The target was the sulfur carrier subunit of molybdopterin synthase from an unclassified Candidatus Rokubacteria organism. Its binding site combined hydrophobic strand residues, arginines in helices and loops, and a glycine-rich tail.

Target sequence: MEIGLHATLRRAAGRPAVTVDTPPGSTVGDALRALVAKHPALGPAVFDPAGALVGHVAVVLDGRDIRHGDGLDTPITDAQHLDVFPPVGGGSGG

Starting minibinder, 63 residues: MSRKDRIRRMLMREFKKRWNFLSDVHREADKAGFSRLANRIKRAGATLYADNFALIMALDAEP

In silico complex, binder last:
């Protein structure tokens, strides 16, 4: 699955997108954990210490914000596209 | 590709471009010490997000 990285995440990862493995039965949460495993510097911009999404990051699956659905439990396929939008002014500082 | 899918892709393409542009301008404003401008850009980002996803929701409500 391809994950689009936006705003400050582009610079943090050094690239505009990352491909992660999403076996059958994967969720959005699984894809984001795989992303952070490949690029640990992205961790604090995506997840809080409890493992939930940080409050100001938007995660969009095929053009729909996952918070309007099942959130991190939203099931995915490898044909879908995920985009991550931290705040335009950076992630953790708000 | 459905008509809805085409329109959604159009909306998301422009949203991504504008989001990243605002992030780049915010970085420059922040580096220059223009804190009032930097704060206004953050608010512009919040408005951009709200407006885009209101359009996506309205699109999804069409038959």
């Amino acid at each position: 699955m391809e994950i689009g990285l936006h705003a400050t995440l582009r610079r943090a990862a050094g690239r505009p997108a990352v491909t992660v493995d999403t076996p059958p039965g994967s969720t959005v949460g699984d894809a984001l954990r795989a992303l952070v495993a490949k690029h640990p510097a992205l961790g604090p911009a995506v997840f809080d210490p409890a493992g939930a999404l940080v409050g100001h990051v938007a995660v969009v699956l095929d053009g729909r914000d996952i918070r309007h659905g099942d959130g991190l439990d939203t099931p995915i396929t490898d044909a879908q596209h995920l985009d991550v939008f931290p705040p335009v002014g950076g992630g953790s500082g708000g | 590709m459905s008509r809805k899918d085409r329109i959604r892709r159009m909306l998301m393409r422009e949203f991504k471009k504008r989001w990243n542009f605002l992030s780049d301008v915010h970085r420059e404003a922040d580096k220059a010490g223009f804190s009032r401008l930097a704060n206004r850009i953050k608010r512009a980002g919040a408005t951009l997000y709200a407006d885009n996803f209101a359009l996506i929701m309205a699109l999804d409500a069409e038959p």

The binder met this site with two helices. All structures and effects on binding here were computed, so they are plausible estimates rather than measurements. Each mutant was made from, and compared with, the best design so far, called the baseline.

## Mutant 1: S23L

The binder's Ser23, in helix 1, lay against the target's Ala7 and hydrogen-bonded to its Arg11 and Val88 backbone. Set against the baseline, S23L was a far weaker predicted binder. It could not be placed reliably on the target. Leucine has no hydroxyl for those bonds and was probably too bulky here.

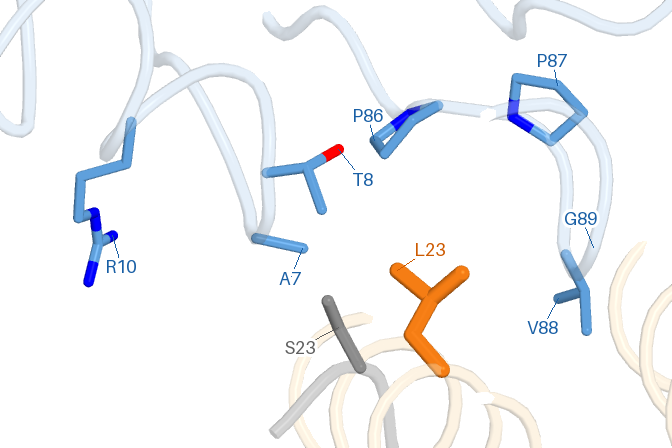
S23L, with the old side chain gray, the new one orange, and target residues, including Ala7 and Val88, blue. These views use one predicted model apiece and draw its polar contacts as dashes; some don't hold up in repeat predictions, and the text doesn't count them.

## Mutant 2: S23D

S23D replaced the same hydrogen-bonding serine with aspartate. The mutant was predicted to perform much like the baseline, and was not kept. Asp23 still touched the target's Ala7, formed salt bridges with Arg10 and Arg11, and bonded to the Gly89 backbone. These gains may only have offset the loss of serine's bonds and the cost of desolvating a charge.

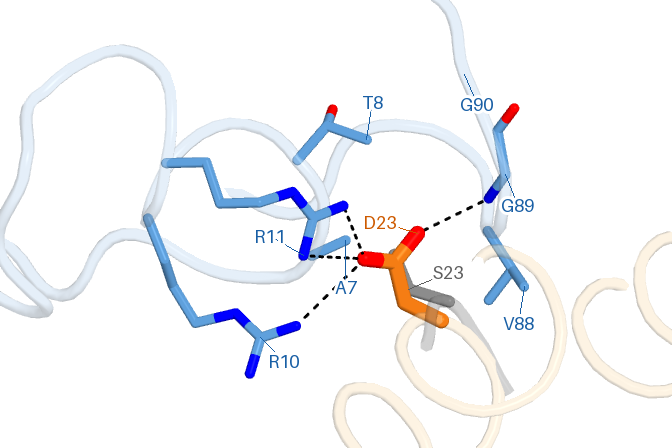
S23D beside the target's Arg10, Arg11 and Gly89.

## Mutant 3: F15V/W19N/G45F

The binder's Phe15 and Trp19 both rested on the target's Phe85, and Trp19 also met its Pro87, Val88 and Pro86 backbone. Gly45, in binder helix 2, just grazed Val88. When F15V/W19N/G45F was introduced, the modelled complex was far weaker. No dependable arrangement emerged. Losing the helix 1 aromatics or crowding at position 45 could each have been responsible.

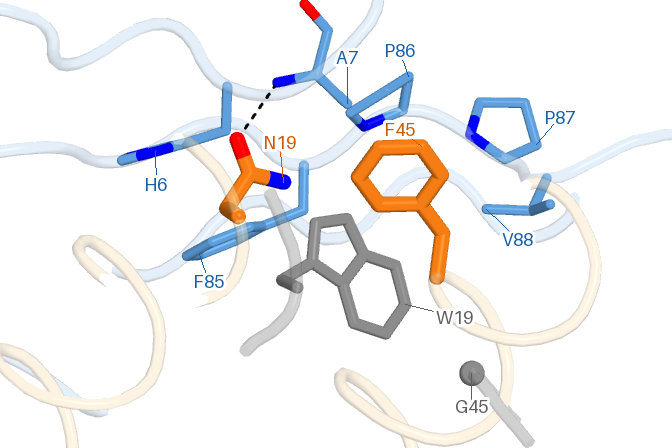
W19N and G45F near the target's Phe85, Pro87 and Val88.

## Mutant 4: D60W

Asp60, in binder helix 2, formed a salt bridge with the target's Arg64. The D60W variant was expected to bind far more weakly than the baseline. Tryptophan hardly reached Arg64, although the binder's Arg8 gained contact with the target's Asp62. The lost charge pair was the likely cause.

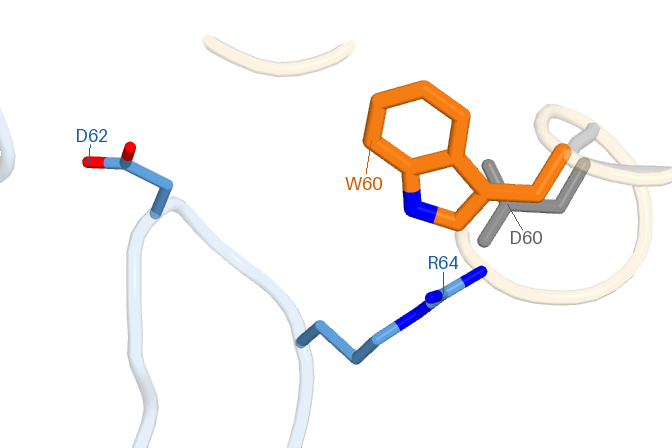
D60W with the target's Asp62 and Arg64.

## Mutant 5: R8G/S23I/D60M

The binder's Arg8 lay on the target's Gly63, near the like-charged Arg64. It was changed together with the hydrogen-bonding Ser23 and the salt-bridging Asp60. In the prediction, R8G/S23I/D60M fell far short of the baseline. Its position on the target was uncertain. Losing polar contacts at 23 and 60 fitted the earlier results, and glycine may have loosened the helix, but no single cause was isolated.

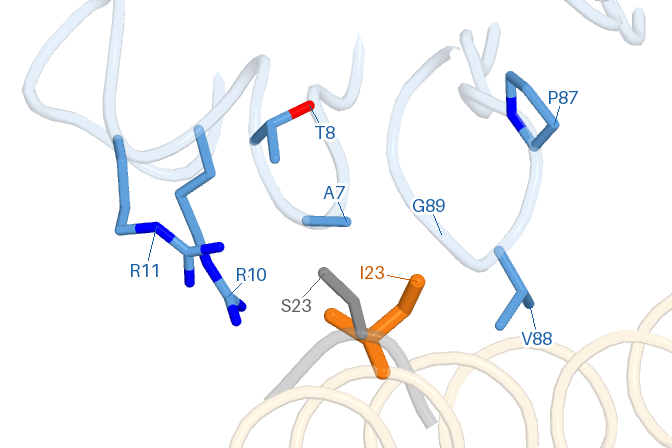
S23I near the target's Ala7, Arg11 and Val88.

## Mutant 6: W19I

The binder's Trp19 covered the target's Phe85, Pro87 and Val88 and hydrogen-bonded to the Pro86 backbone. With W19I, the computed complex was about as tight as before, and the baseline stood. Isoleucine retained only Phe85 and Val88, while the backbone of the binder's Asn20 gained a bond to the target's Arg10. A smaller hydrophobic residue apparently sufficed.

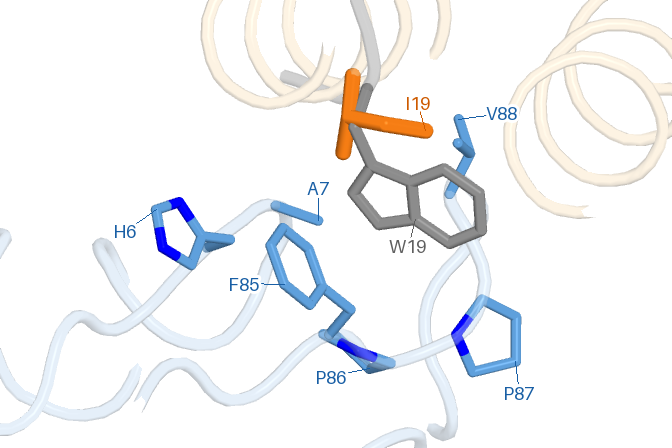
W19I beside the target's Phe85, Pro86 and Val88.

## Mutant 7: N20S/S23L/I56Y

The binder's Asn20 hydrogen-bonded to the target's His6 and Ala7 backbone, Ser23 bonded to its Arg11 and Val88 backbone, and Ile56 skimmed its Gly63. Compared with the baseline, N20S/S23L/I56Y was a far weaker predicted binder. No trustworthy binding mode was found. S23L alone had done the same, so little could be learned about the other changes.

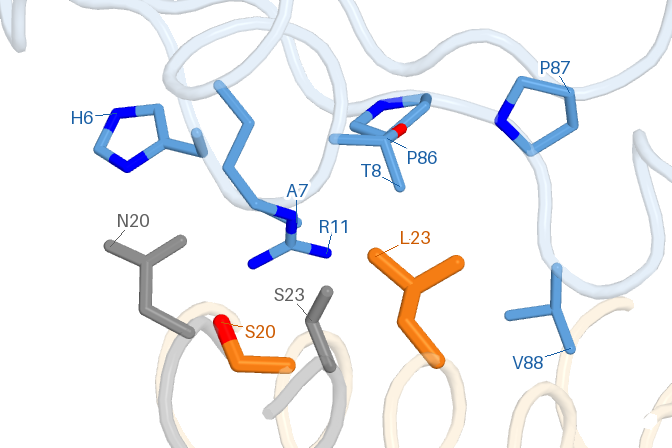
S23L and N20S with the target's His6, Ala7 and Arg11.

## Mutant 8: K42Q

Lys42, in binder helix 2, leaned on Gly89 in the target's tail. K42Q roughly matched the baseline in computed binding and was not adopted. Glutamine only brushed the target's Val88 and Gly89, suggesting that the lysine contact was worth little in this design.

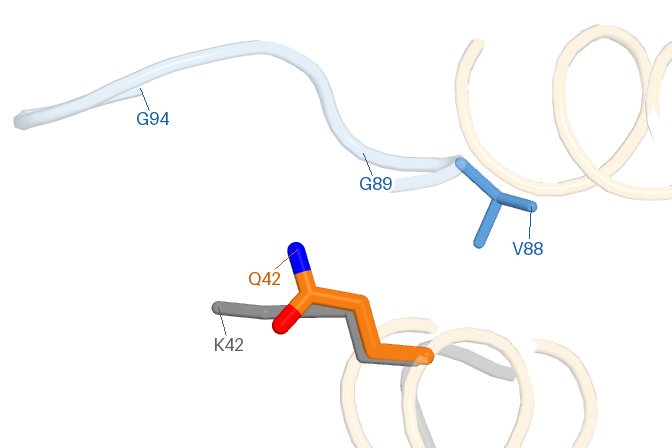
K42Q near the target's Val88, Gly89 and Gly94.

## Mutant 9: W19Y

W19Y put a phenol in place of the indole that spanned the target's Phe85 to Val88. Once it was introduced, the predicted complex was tighter, and this mutant became the baseline. Tyr19 kept the packing on the target's Phe85 and Val88 and the bond to the Pro86 backbone, while trading Pro87 for Ala7. Tyrosine perhaps fitted better than tryptophan while supplying a hydrogen bond that isoleucine could not.

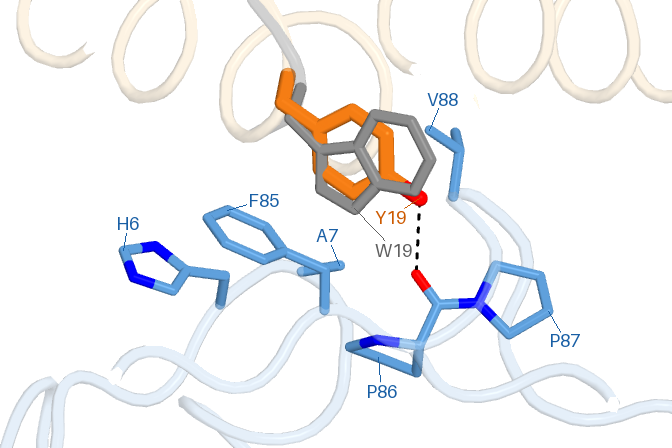
W19Y among the target's Ala7, Phe85, Pro86 and Val88.

## Mutant 10: F15M

Phe15, in binder helix 1, sat against the target's Phe85. F15M was predicted to be an equivalent binder, so phenylalanine stayed. Methionine touched the same ring, and the binder's Lys16 and Tyr49 added packing on the target's Asp83 and Val60, respectively. Hydrophobic contact seemed to matter more here than aromaticity.

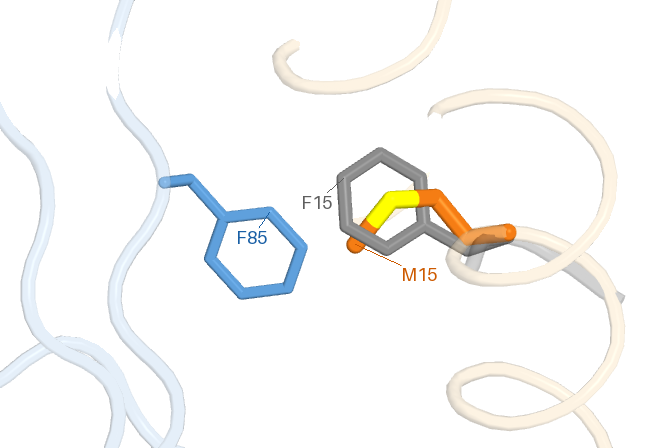
F15M beside the target's Phe85.

## Mutant 11: S23D/F53D/M57R

In this baseline, the binder's Ser23 touched the target's Ala7 and bonded to its Val88 backbone. On helix 2, Phe53 met the target's Val60, and Met57 its His68. S23D/F53D/M57R outperformed the baseline in the prediction, and all three changes were carried forward.

Asp23 formed salt bridges with the target's Arg10 and Arg11 and bonded to its Thr8 and Gly89 backbones. Asp53 hydrogen-bonded to the target's His68, despite the nearby negative Asp65, and Arg57 kept the His68 contact. The binder's Lys42 now bonded to the backbone of the target's Val88 and Gly90. This polar network plausibly helped, but S23D had been neutral in the starting design, and no one change could be credited.

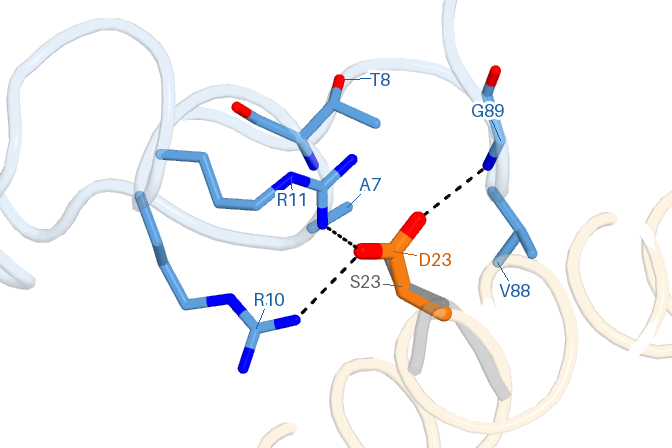
S23D with the target's Thr8, Arg10, Arg11 and Gly89.

## Mutant 12: H26S

His26, in binder helix 1, lay over the target's Val88 and Gly89. With H26S in place, the modelled complex was weaker. Serine made no lasting contact, and despite new packing elsewhere, the binder's Tyr19, Leu22 and Asp23 each lost an interaction with the target's tail. Histidine may have held that flexible segment in position for its neighbours.

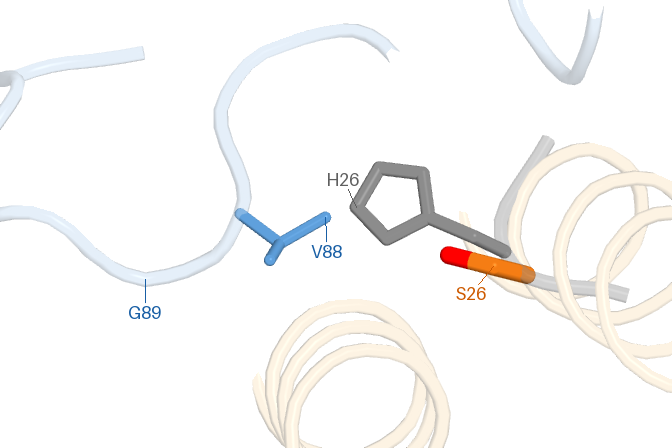
H26S near the target's Val88 and Gly89.

## Mutant 13: Y19F/N20D/D53H

The binder's Tyr19 bonded to the target's Pro86 backbone, Asn20 to its His6 and Ala7, and Asp53 to its His68. Set against the baseline, Y19F/N20D/D53H was a weaker predicted binder. Asp20 kept asparagine's contacts and added a salt bridge to the target's Arg10, and His53 still bonded to His68. However, Phe19 lost the Pro86 bond, and the binder's Leu22 and Arg57 lost packing. The missing hydroxyl was a plausible cause, though not tested alone.

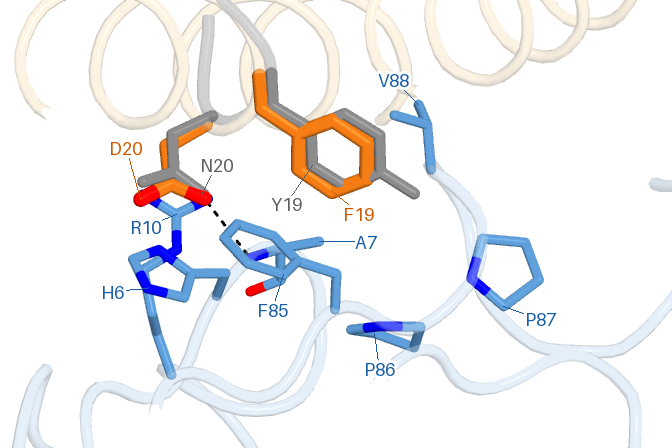
Y19F and N20D with the target's His6, Arg10 and Pro86.

## Mutant 14: N20H/Y49L/R57M

The binder's Asn20 sat among the target's His6, Ala7 and Arg10. On helix 2, Tyr49 touched the target's Ala58 and Val60 and bonded to Asp65, while Arg57 met its His68. N20H/Y49L/R57M was computed to underperform the baseline by a wide margin. Met57 kept its contact, but His20 retained only the His6 bond, and Leu49 scarcely reached the target. The binder's Asp23 and Asp24 lost their salt bridges to the target's Arg10. Disruption on either helix could have contributed.

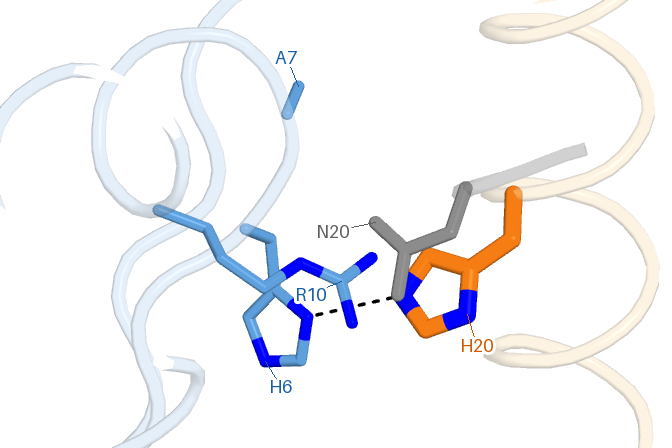
N20H beside the target's His6, Ala7 and Arg10.

## Mutant 15: N20L/R27K/D53N

The binder's Arg27 lay against the target's like-charged Arg11, while Asn20 bonded to its His6 and Ala7, and Asp53 to its His68. When N20L/R27K/D53N was introduced, the predicted complex was far weaker. Leu20 and Asn53 lacked those bonds, and Lys27 lost the packing. The salt bridges from Asp23 and Asp24 to the target's Arg10 vanished again, suggesting, without proving, that a larger residue at binder position 20 displaced that arginine.

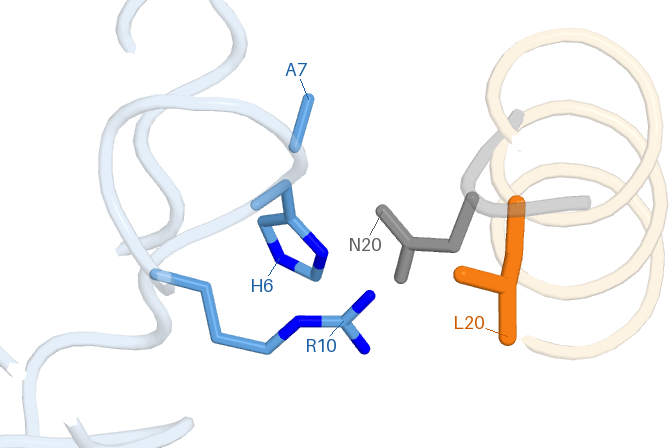
N20L near the target's His6, Ala7 and Arg10.

## Mutant 16: R27D

R27D reversed the charge of the binder residue resting on the target's Arg11. The variant was expected to bind about as well as the baseline, which was retained. Asp27 touched Arg11 but formed no salt bridge. The contacts did not explain why removing the repulsion brought no gain.

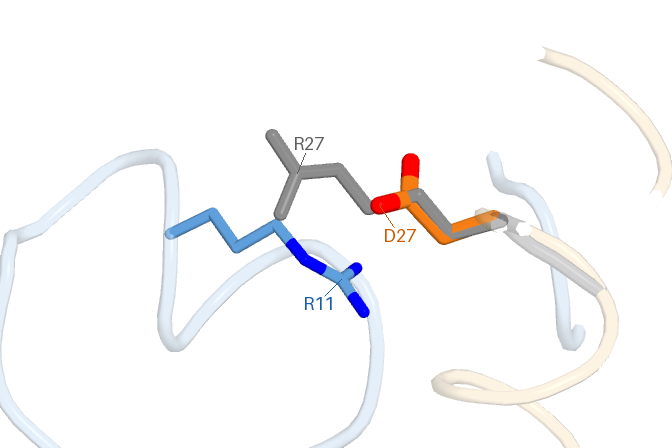
R27D beside the target's Arg11.

## What the target wants from a binder

The best design was mutant 11, carrying W19Y/S23D/F53D/M57R relative to the start. It was predicted to bind far better than the starting design, with a confidently modelled interface.

Final sequence: MSRKDRIRRMLMREFKKRYNFLDDVHREADKAGFSRLANRIKRAGATLYADNDALIRALDAEP

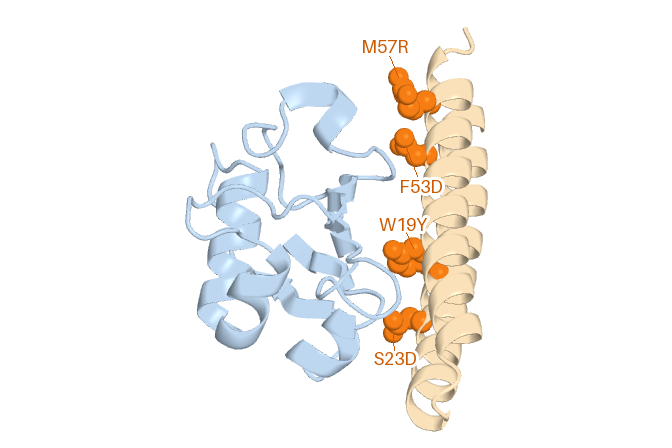
The final complex, with the target pale blue, the binder pale orange, and side chains that differ from the start as orange spheres.

On binder helix 1, the predictions favored hydrophobic cover for the target's Phe85 and Val88: phenylalanine or methionine at 15, and tyrosine at 19, which also bonded to the backbone. Histidine at 26 appeared to support the target's tail. Facing the target's His6, Arg10 and Arg11, they favored compact polar residues: asparagine at 20 and aspartate or serine at 23, beside the salt-bridging Asp24, which was never varied.

On helix 2, they favored Asp60 opposite the target's Arg64. The binder's Tyr49, Asp53 and Arg57 also belonged to the best interface, but were tested only in combinations. Positions 27 and 42 tolerated the single changes tried. The predictions argued against bulky hydrophobic residues at 23 or 60, shortening 26 to serine and, less certainly, enlarging position 20.